An antibody Fv modelled against a DUF2922 family protein

A phenylalanine in a loop just beyond a helix was the most distinctive residue of the site on the target, a DUF2922 family protein from Tissierellia (the sequence may cover only one domain). It bordered a hydrophobic surface between the helix and neighbouring strands, while the helix also displayed a row of glutamates. All structures and binding effects described here were computed, not measured.

Target sequence: MKRLQMTFKNADSDRKSVSIANMKEDISAENVKEASKEIIETGVFTVKDKPFTKLSKAEVIETTKTILVEEQN

Starting Fv: VH: EVQLVESGGGLVQPGGSLRLSCAASGFDLGFYIMHWVRQAPGKGLEWVGWISSLFGKTNYADSVKGRFTISADTSKNTAYLQMNSLRAEDTAVYYCARMPMRRAPKRKNRKLKTYWGQGTLVTVSS VL: DIQMTQSPSSLSASVGDRVTITCRASQDIYRALAWYQQKPGKAPKLLIYSASNLQSGVPSRFSGSGSGTDFTLTISSLQPEDFATYYCQQTYSPVFTFGQGTKVEIK

In silico complex, binder last:
Amino acid sequence: MKRLQMTFKNADSDRKSVSIANMKEDISAENVKEASKEIIETGVFTVKDKPFTKLSKAEVIETTKTILVEEQN
Amino acid sequence: EVQLVESGGGLVQPGGSLRLSCAASGFDLGFYIMHWVRQAPGKGLEWVGWISSLFGKTNYADSVKGRFTISADTSKNTAYLQMNSLRAEDTAVYYCARMPMRRAPKRKNRKLKTYWGQGTLVTVSS
Amino acid sequence: DIQMTQSPSSLSASVGDRVTITCRASQDIYRALAWYQQKPGKAPKLLIYSASNLQSGVPSRFSGSGSGTDFTLTISSLQPEDFATYYCQQTYSPVFTFGQGTKVEIK
């Protein structure tokens, strides 16, 4: 299961991270950069009451579990 | 090719409920604010509300607060409008849309992207 | 909520006429104003964003002006295909609002 995490900052370099889980399509860096510009342009999202000015980073986080021991019933 | 396709409209009695769907293709719906806009027959456009799946936020017009809920399933690339306690004045064509926001793109060669669906008719009548 | 008052409600004009539609906001919305065209049975089409920016594919006879509370859409030489209803929309507030519309009839 993949989760995209995006970290934005405001003019004072305060940061806020947001995530989208359960992504259906592979995400390209180009798509993420384009989306980040539109998110900033909305002007409605803030951290510490100041609007975002830049995308600091974006990461795809994938978690896998390997069962080493499990009780049988 | 980008498309937005609304579905789920129909005839419903006052006090009833209906759920509309907005299926998006050609972009990842979870990144963008998605809007619902309605238009009563022969009347003007009325904004209903929006959702940002990324930030987990919604906003609604006063006329629908408490009765309508906007949601999304990003795995299906689909937004929903759940309409409860329907009234005759909710009769309208319902559009989903990706619309311009507060600021223009900073770069001149970066084109503003805007998309509207074809609409789905909801009729609330006894 | 920010209220948008559009005028006139309707107008008739001849092909070639200069047409002006106005939109007034109940508070300062800076330049966060869009103009739409809607033809019967169709979804609205964006013409102008951020008060004066022409959307790609829109004819140059359309122009927008204004800031603050007073905005104008101008059609410099009306064409037969410009028969439609026109709406302004403020895009400043997270609670969006449209003007009531202006119906433009040719001749």

Numbering is sequential along each chain and follows no antibody scheme. Residues labelled VH or VL belong to the binder, and all others to the target. In the starting model, CDR-H1 and CDR-H2 covered the hydrophobic surface, including that phenylalanine, F45, and CDR-H3 faced E34, E38 and E41. Each variant was built from and compared with the reference, the best design up to that point.

The first edit, VH K106R, exchanged a CDR-H3 lysine that had no stable contact with the target. Predicted binding was unchanged, and the reference was kept. The arginine found no partner either, so swapping one positive side chain for another probably mattered little here.

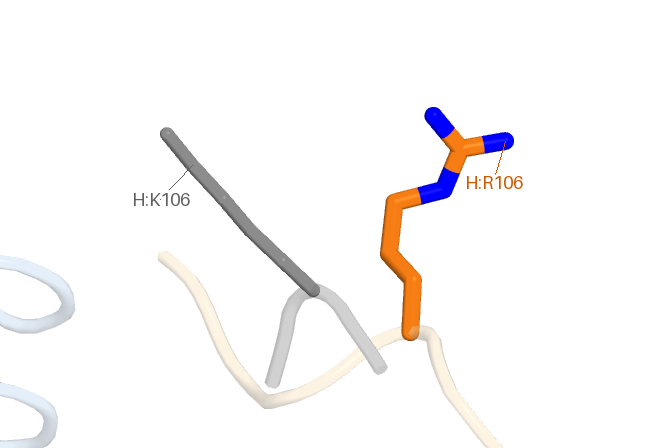
The VH K106R edit, with no target residue near enough to draw; close-ups show the old side chain in gray, the new one in orange and target residues in blue. The close-ups each come from a single predicted structure, whose polar contacts are dashed; some don't hold up in repeat predictions, and the text doesn't count them.

VH D28E lengthened a CDR-H1 aspartate that only grazed I27. The modelled interface improved, and this variant became the reference. The glutamate packed against M23, and framework residue VH S75 gained a backbone hydrogen bond with N22. As the charge was the same, the extra methylene probably helped by extending the reach to this target loop.

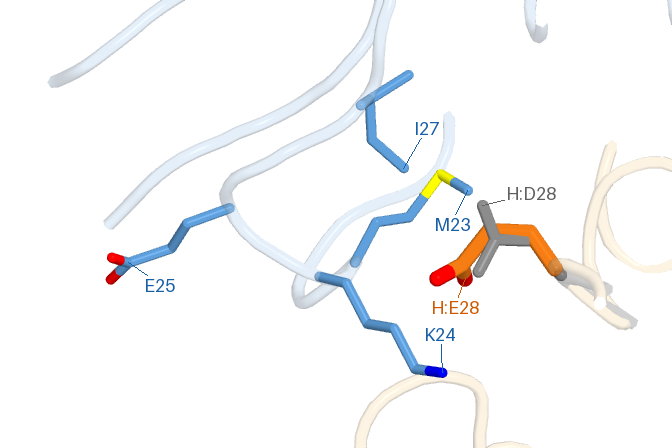
VH D28E beside target M23, K24, E25 and I27.

VH K111E reversed the charge of a CDR-H3 residue with no lasting target contact. This variant outperformed the reference in silico and replaced it. The glutamate also stayed clear of the target, but elsewhere VH Y32 gained a hydrogen bond to E34, VH R102 a salt bridge with E41, and VH M101 packing on V44. Some packing was lost, including VH F31 on M6 and VH L54 on I39. The effect appeared indirect, perhaps a repositioning of this strongly basic loop.

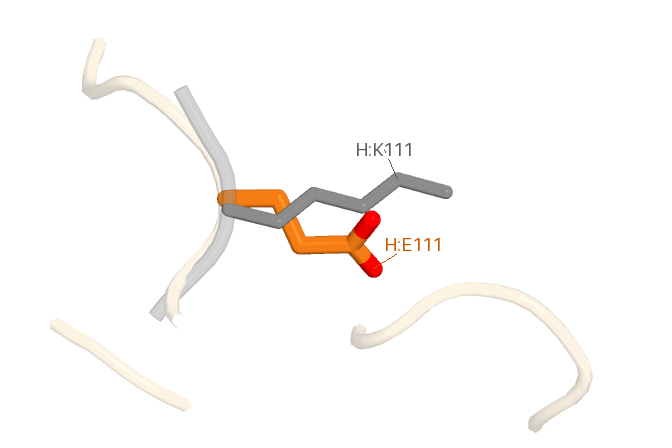
VH K111E, with no target residue close enough to be drawn.

In CDR-H2, VH L54Y replaced a leucine lying on the strand residues M6, V18, S19 and I20. Predicted binding was reduced, and the edit was dropped. The tyrosine reached I39 and F45 but left M6 and S19, while its neighbour VH F55 lost F8 and I39. The larger ring seemed to compete for space with VH F55, drawing it away from its hydrophobic partners.

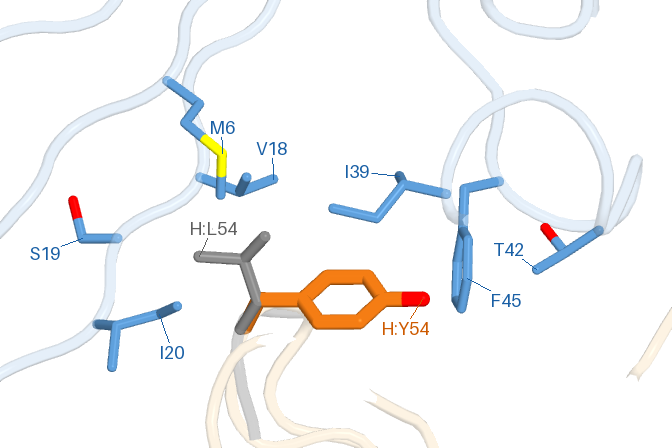
VH L54Y among target M6, V18, S19, I20, I39, T42 and F45.

The next variant combined VH K57G, at a CDR-H2 lysine resting on F45, with VL P94L, at a CDR-L3 proline resting on V44. It was predicted to bind much more weakly and was discarded. The leucine still touched V44, but the glycine made no stable contact, and both VH Y32 and VH K113 lost polar bonds to E34. Removing cover from F45 and loosening CDR-H2 offered a plausible explanation, although neither edit was tried alone.

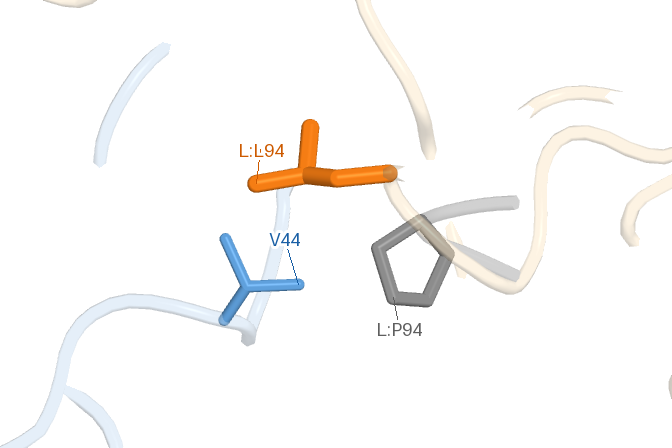
VL P94L next to target V44.

VH R102L removed the charge from a CDR-H3 arginine that packed against E41 and formed a salt bridge with it. Predicted binding stayed about level, so the arginine remained. The leucine preserved the packing without the ion pair. That salt bridge apparently contributed little, possibly because VH R110 also paired with E41.

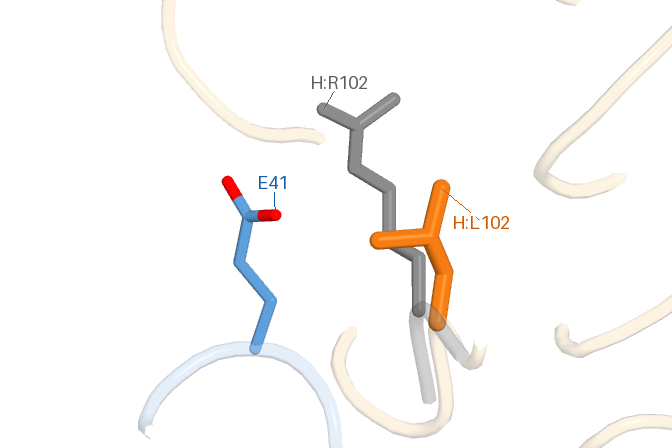
VH R102L next to target E41.

VH F55M altered the CDR-H2 phenylalanine nestled among F8, V18, I39, F45 and F52. The modelled interface deteriorated sharply, and the reference stood. The methionine retained V18, F45 and F52 and touched K16, but no longer reached F8 or I39. Hydrophobicity alone seemed insufficient: a broad, rigid ring probably filled this aromatic pocket better than a slender, flexible chain.

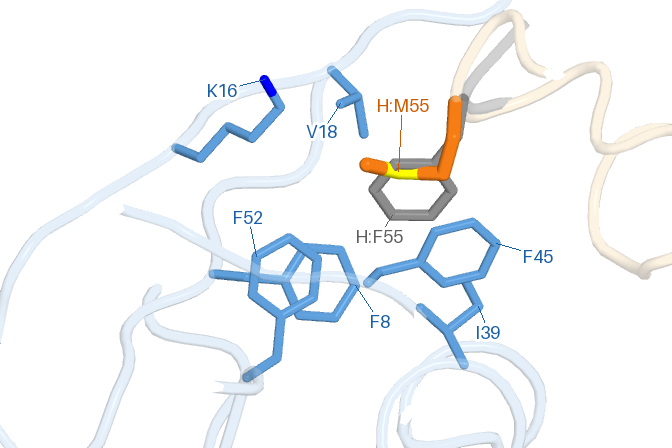
VH F55M with target F8, K16, V18, I39, F45 and F52.

At the base of CDR-H3, VH R98S shortened an arginine that formed salt bridges with E34 and E38. The variant underperformed in silico by a wide margin and was set aside. The serine had no stable target contact, VH Y32 lost its hydrogen bond to E34, and VH R103 lost its backbone bond with E41. VH R110 picked up E38, evidently without compensating. The arginine at VH 98 therefore appeared to anchor the binder on the acidic side of the helix.

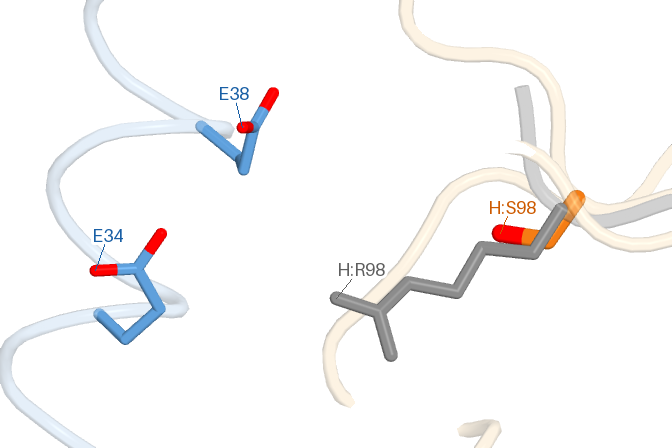
VH R98S facing target E34 and E38.

VH F31L was then paired with VL V95P. The CDR-H1 phenylalanine packed against L4, I20, M23, I27 and A35, whereas the CDR-L3 valine made no steady contact. This variant was predicted to bind more tightly, and both edits passed into the new reference. The leucine kept all those partners except M23, and the proline did not engage the target. VH E28 now packed on I27, and VH Y32 and VH T74 gained hydrogen bonds to the backbones of N31 and N22, respectively, although contacts with V44 and K37 were lost. A smaller side chain may have let CDR-H1 settle closer, or proline may have stiffened CDR-L3; the two contributions could not be separated.

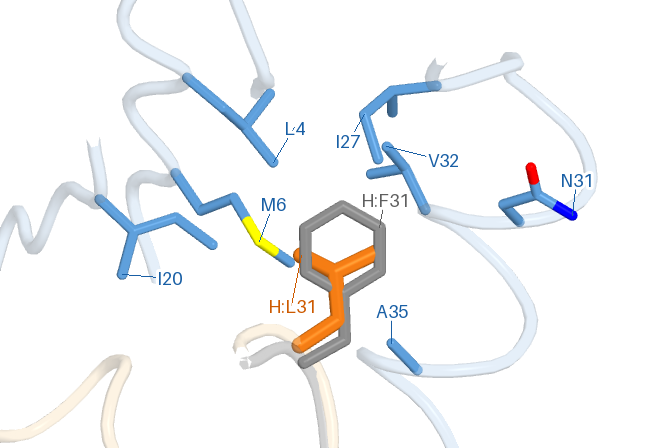
VH F31L among target L4, M6, I20, I27, N31, V32 and A35.

VH Y32F deleted the hydroxyl of a CDR-H1 tyrosine that packed on E34, A35 and E38 and hydrogen-bonded to E34 and the N31 backbone. There was no appreciable change in predicted binding, and the edit was not adopted. The phenylalanine kept the packing without the hydrogen bonds, suggesting that the ring mattered more than its hydroxyl.

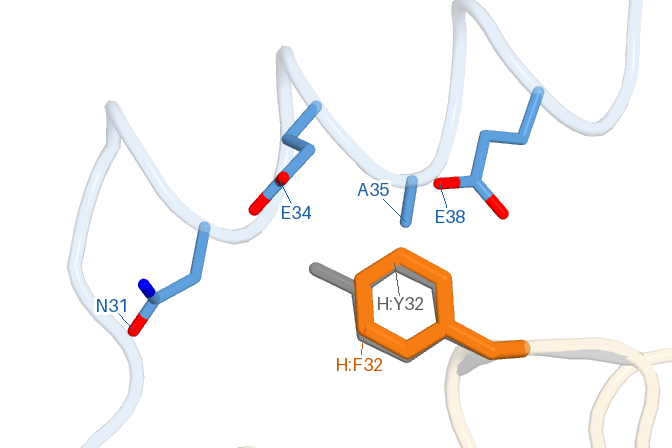
VH Y32F against target N31, E34, A35 and E38.

VL P94D introduced a charge at a proline that by then only brushed V44. The variant performed much like the reference in silico and was not retained. The aspartate had no stable contact, so the proline seemed dispensable. This cast more suspicion on VH K57G in the earlier pair, though leucine at VL 94 might have behaved differently from aspartate.

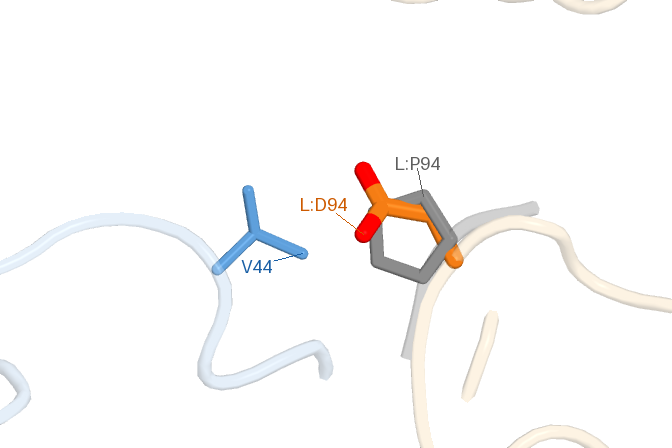
VL P94D near target V44.

VH I33W and VH P100Y together enlarged a CDR-H1 isoleucine touching F45 and a CDR-H3 proline touching E38. Predicted binding was greatly reduced, and neither edit was kept. The tryptophan added I39 and T42, and the tyrosine packed on and hydrogen-bonded to E41. However, VH W50 lost F45, and VH E28 and VH Y32 lost hydrogen bonds to the target backbone. The added bulk may have displaced an already close fit, with either edit or both responsible.

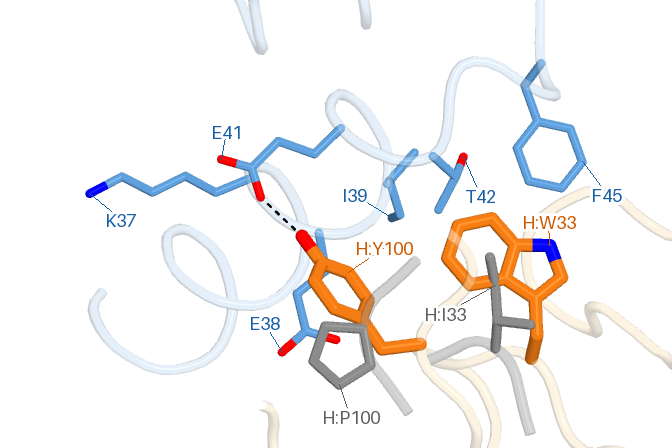
VH I33W and VH P100Y with target K37, E38, I39, E41, T42 and F45.

VH R102L reappeared together with VH A104L, replacing the arginine paired with E41 and a CDR-H3 alanine at the fringe of the same glutamate. The modelled interface neither improved nor deteriorated, leaving the reference in place. VH L102 again packed without a salt bridge, VH L104 made a backbone hydrogen bond with E41, and VH T74 lost its bond to N22. This edge of the interface appeared tolerant of substitution.

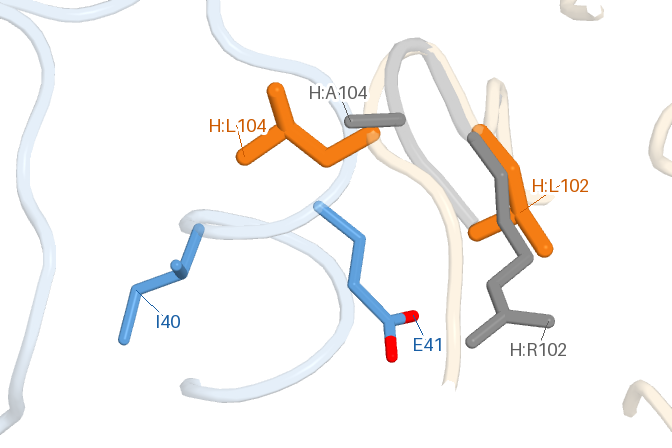
VH A104L and VH R102L beside target I40 and E41.

VH A104L was also made alone, at the alanine that skimmed E41. Predicted binding was essentially the same, and the alanine stayed. The leucine hardly met E41, and VH T74 lost hydrogen bonds to N22 and K24. The larger side chain seemed to find no surface to pack against.

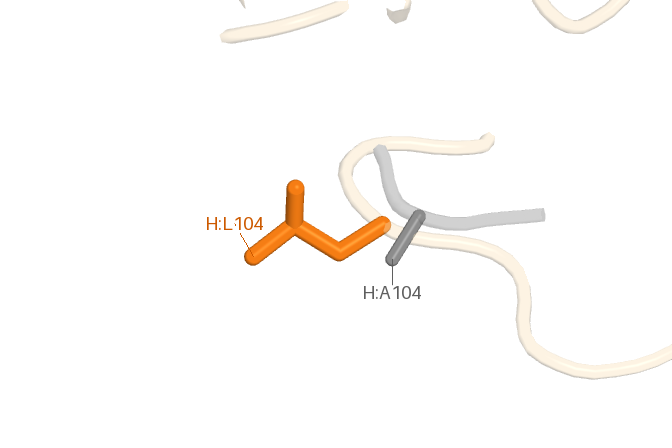
VH A104L, with no target residue within drawing distance.

VH Y32W placed a larger ring where the tyrosine lay along E34, A35 and E38 and bonded to N31 and E34. This variant was predicted to bind about as tightly as the reference and was not carried forward. The tryptophan kept the packing but not the hydrogen bonds, while VH L31 shifted from I20 toward M6, N31 and V32. As with phenylalanine, an aromatic face appeared sufficient.

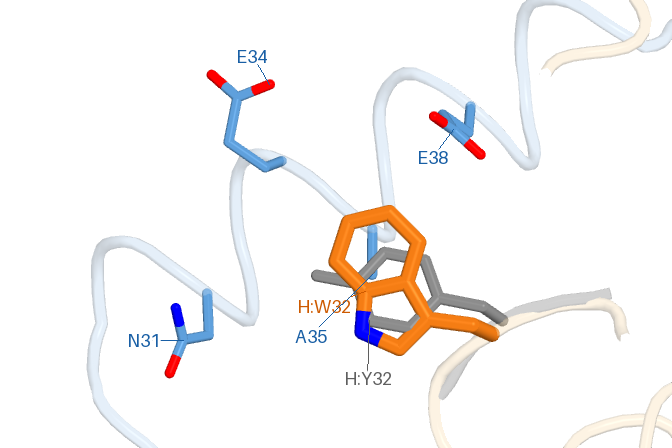
VH Y32W against target N31, E34, A35 and E38.

The best design overall thus carried VH D28E, VH F31L, VH K111E and VL V95P. Its predicted binding was greatly improved over the start, and its interface was modelled with confidence.

Final Fv: VH: EVQLVESGGGLVQPGGSLRLSCAASGFELGLYIMHWVRQAPGKGLEWVGWISSLFGKTNYADSVKGRFTISADTSKNTAYLQMNSLRAEDTAVYYCARMPMRRAPKRKNRELKTYWGQGTLVTVSS VL: DIQMTQSPSSLSASVGDRVTITCRASQDIYRALAWYQQKPGKAPKLLIYSASNLQSGVPSRFSGSGSGTDFTLTISSLQPEDFATYYCQQTYSPPFTFGQGTKVEIK

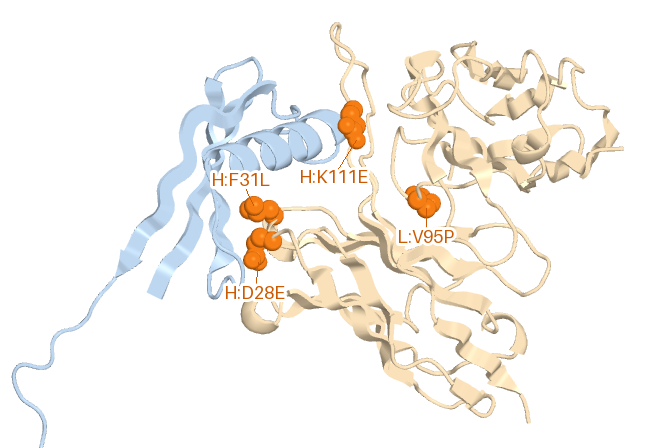
The whole final complex, with the target in pale blue, the binder in pale orange and the side chains that differ from the start as orange spheres.

Taken together, the predictions favored a binder that filled the hydrophobic surface without crowding it and placed a positive charge against the acidic helix. The clearest preferences were phenylalanine at VH 55 for the pocket of F8, V18, I39, F45 and F52, a compact leucine beside it at VH 54, and arginine at VH 98 for E34 and E38. Glutamate suited VH 28 at the M23 loop and, apparently indirectly, VH 111. Leucine at VH 31 was favored in combination with proline at VL 95, and phenylalanine, tyrosine or tryptophan served at VH 32. VH 102, VH 104 and VH 106 tolerated the substitutions tried. The models argued against giving up the ring at VH 55 or the arginine at VH 98, against tyrosine at VH 54 and, on the evidence of paired edits only, against stripping the VH 57 side chain from F45 or enlarging VH 33 and VH 100 together.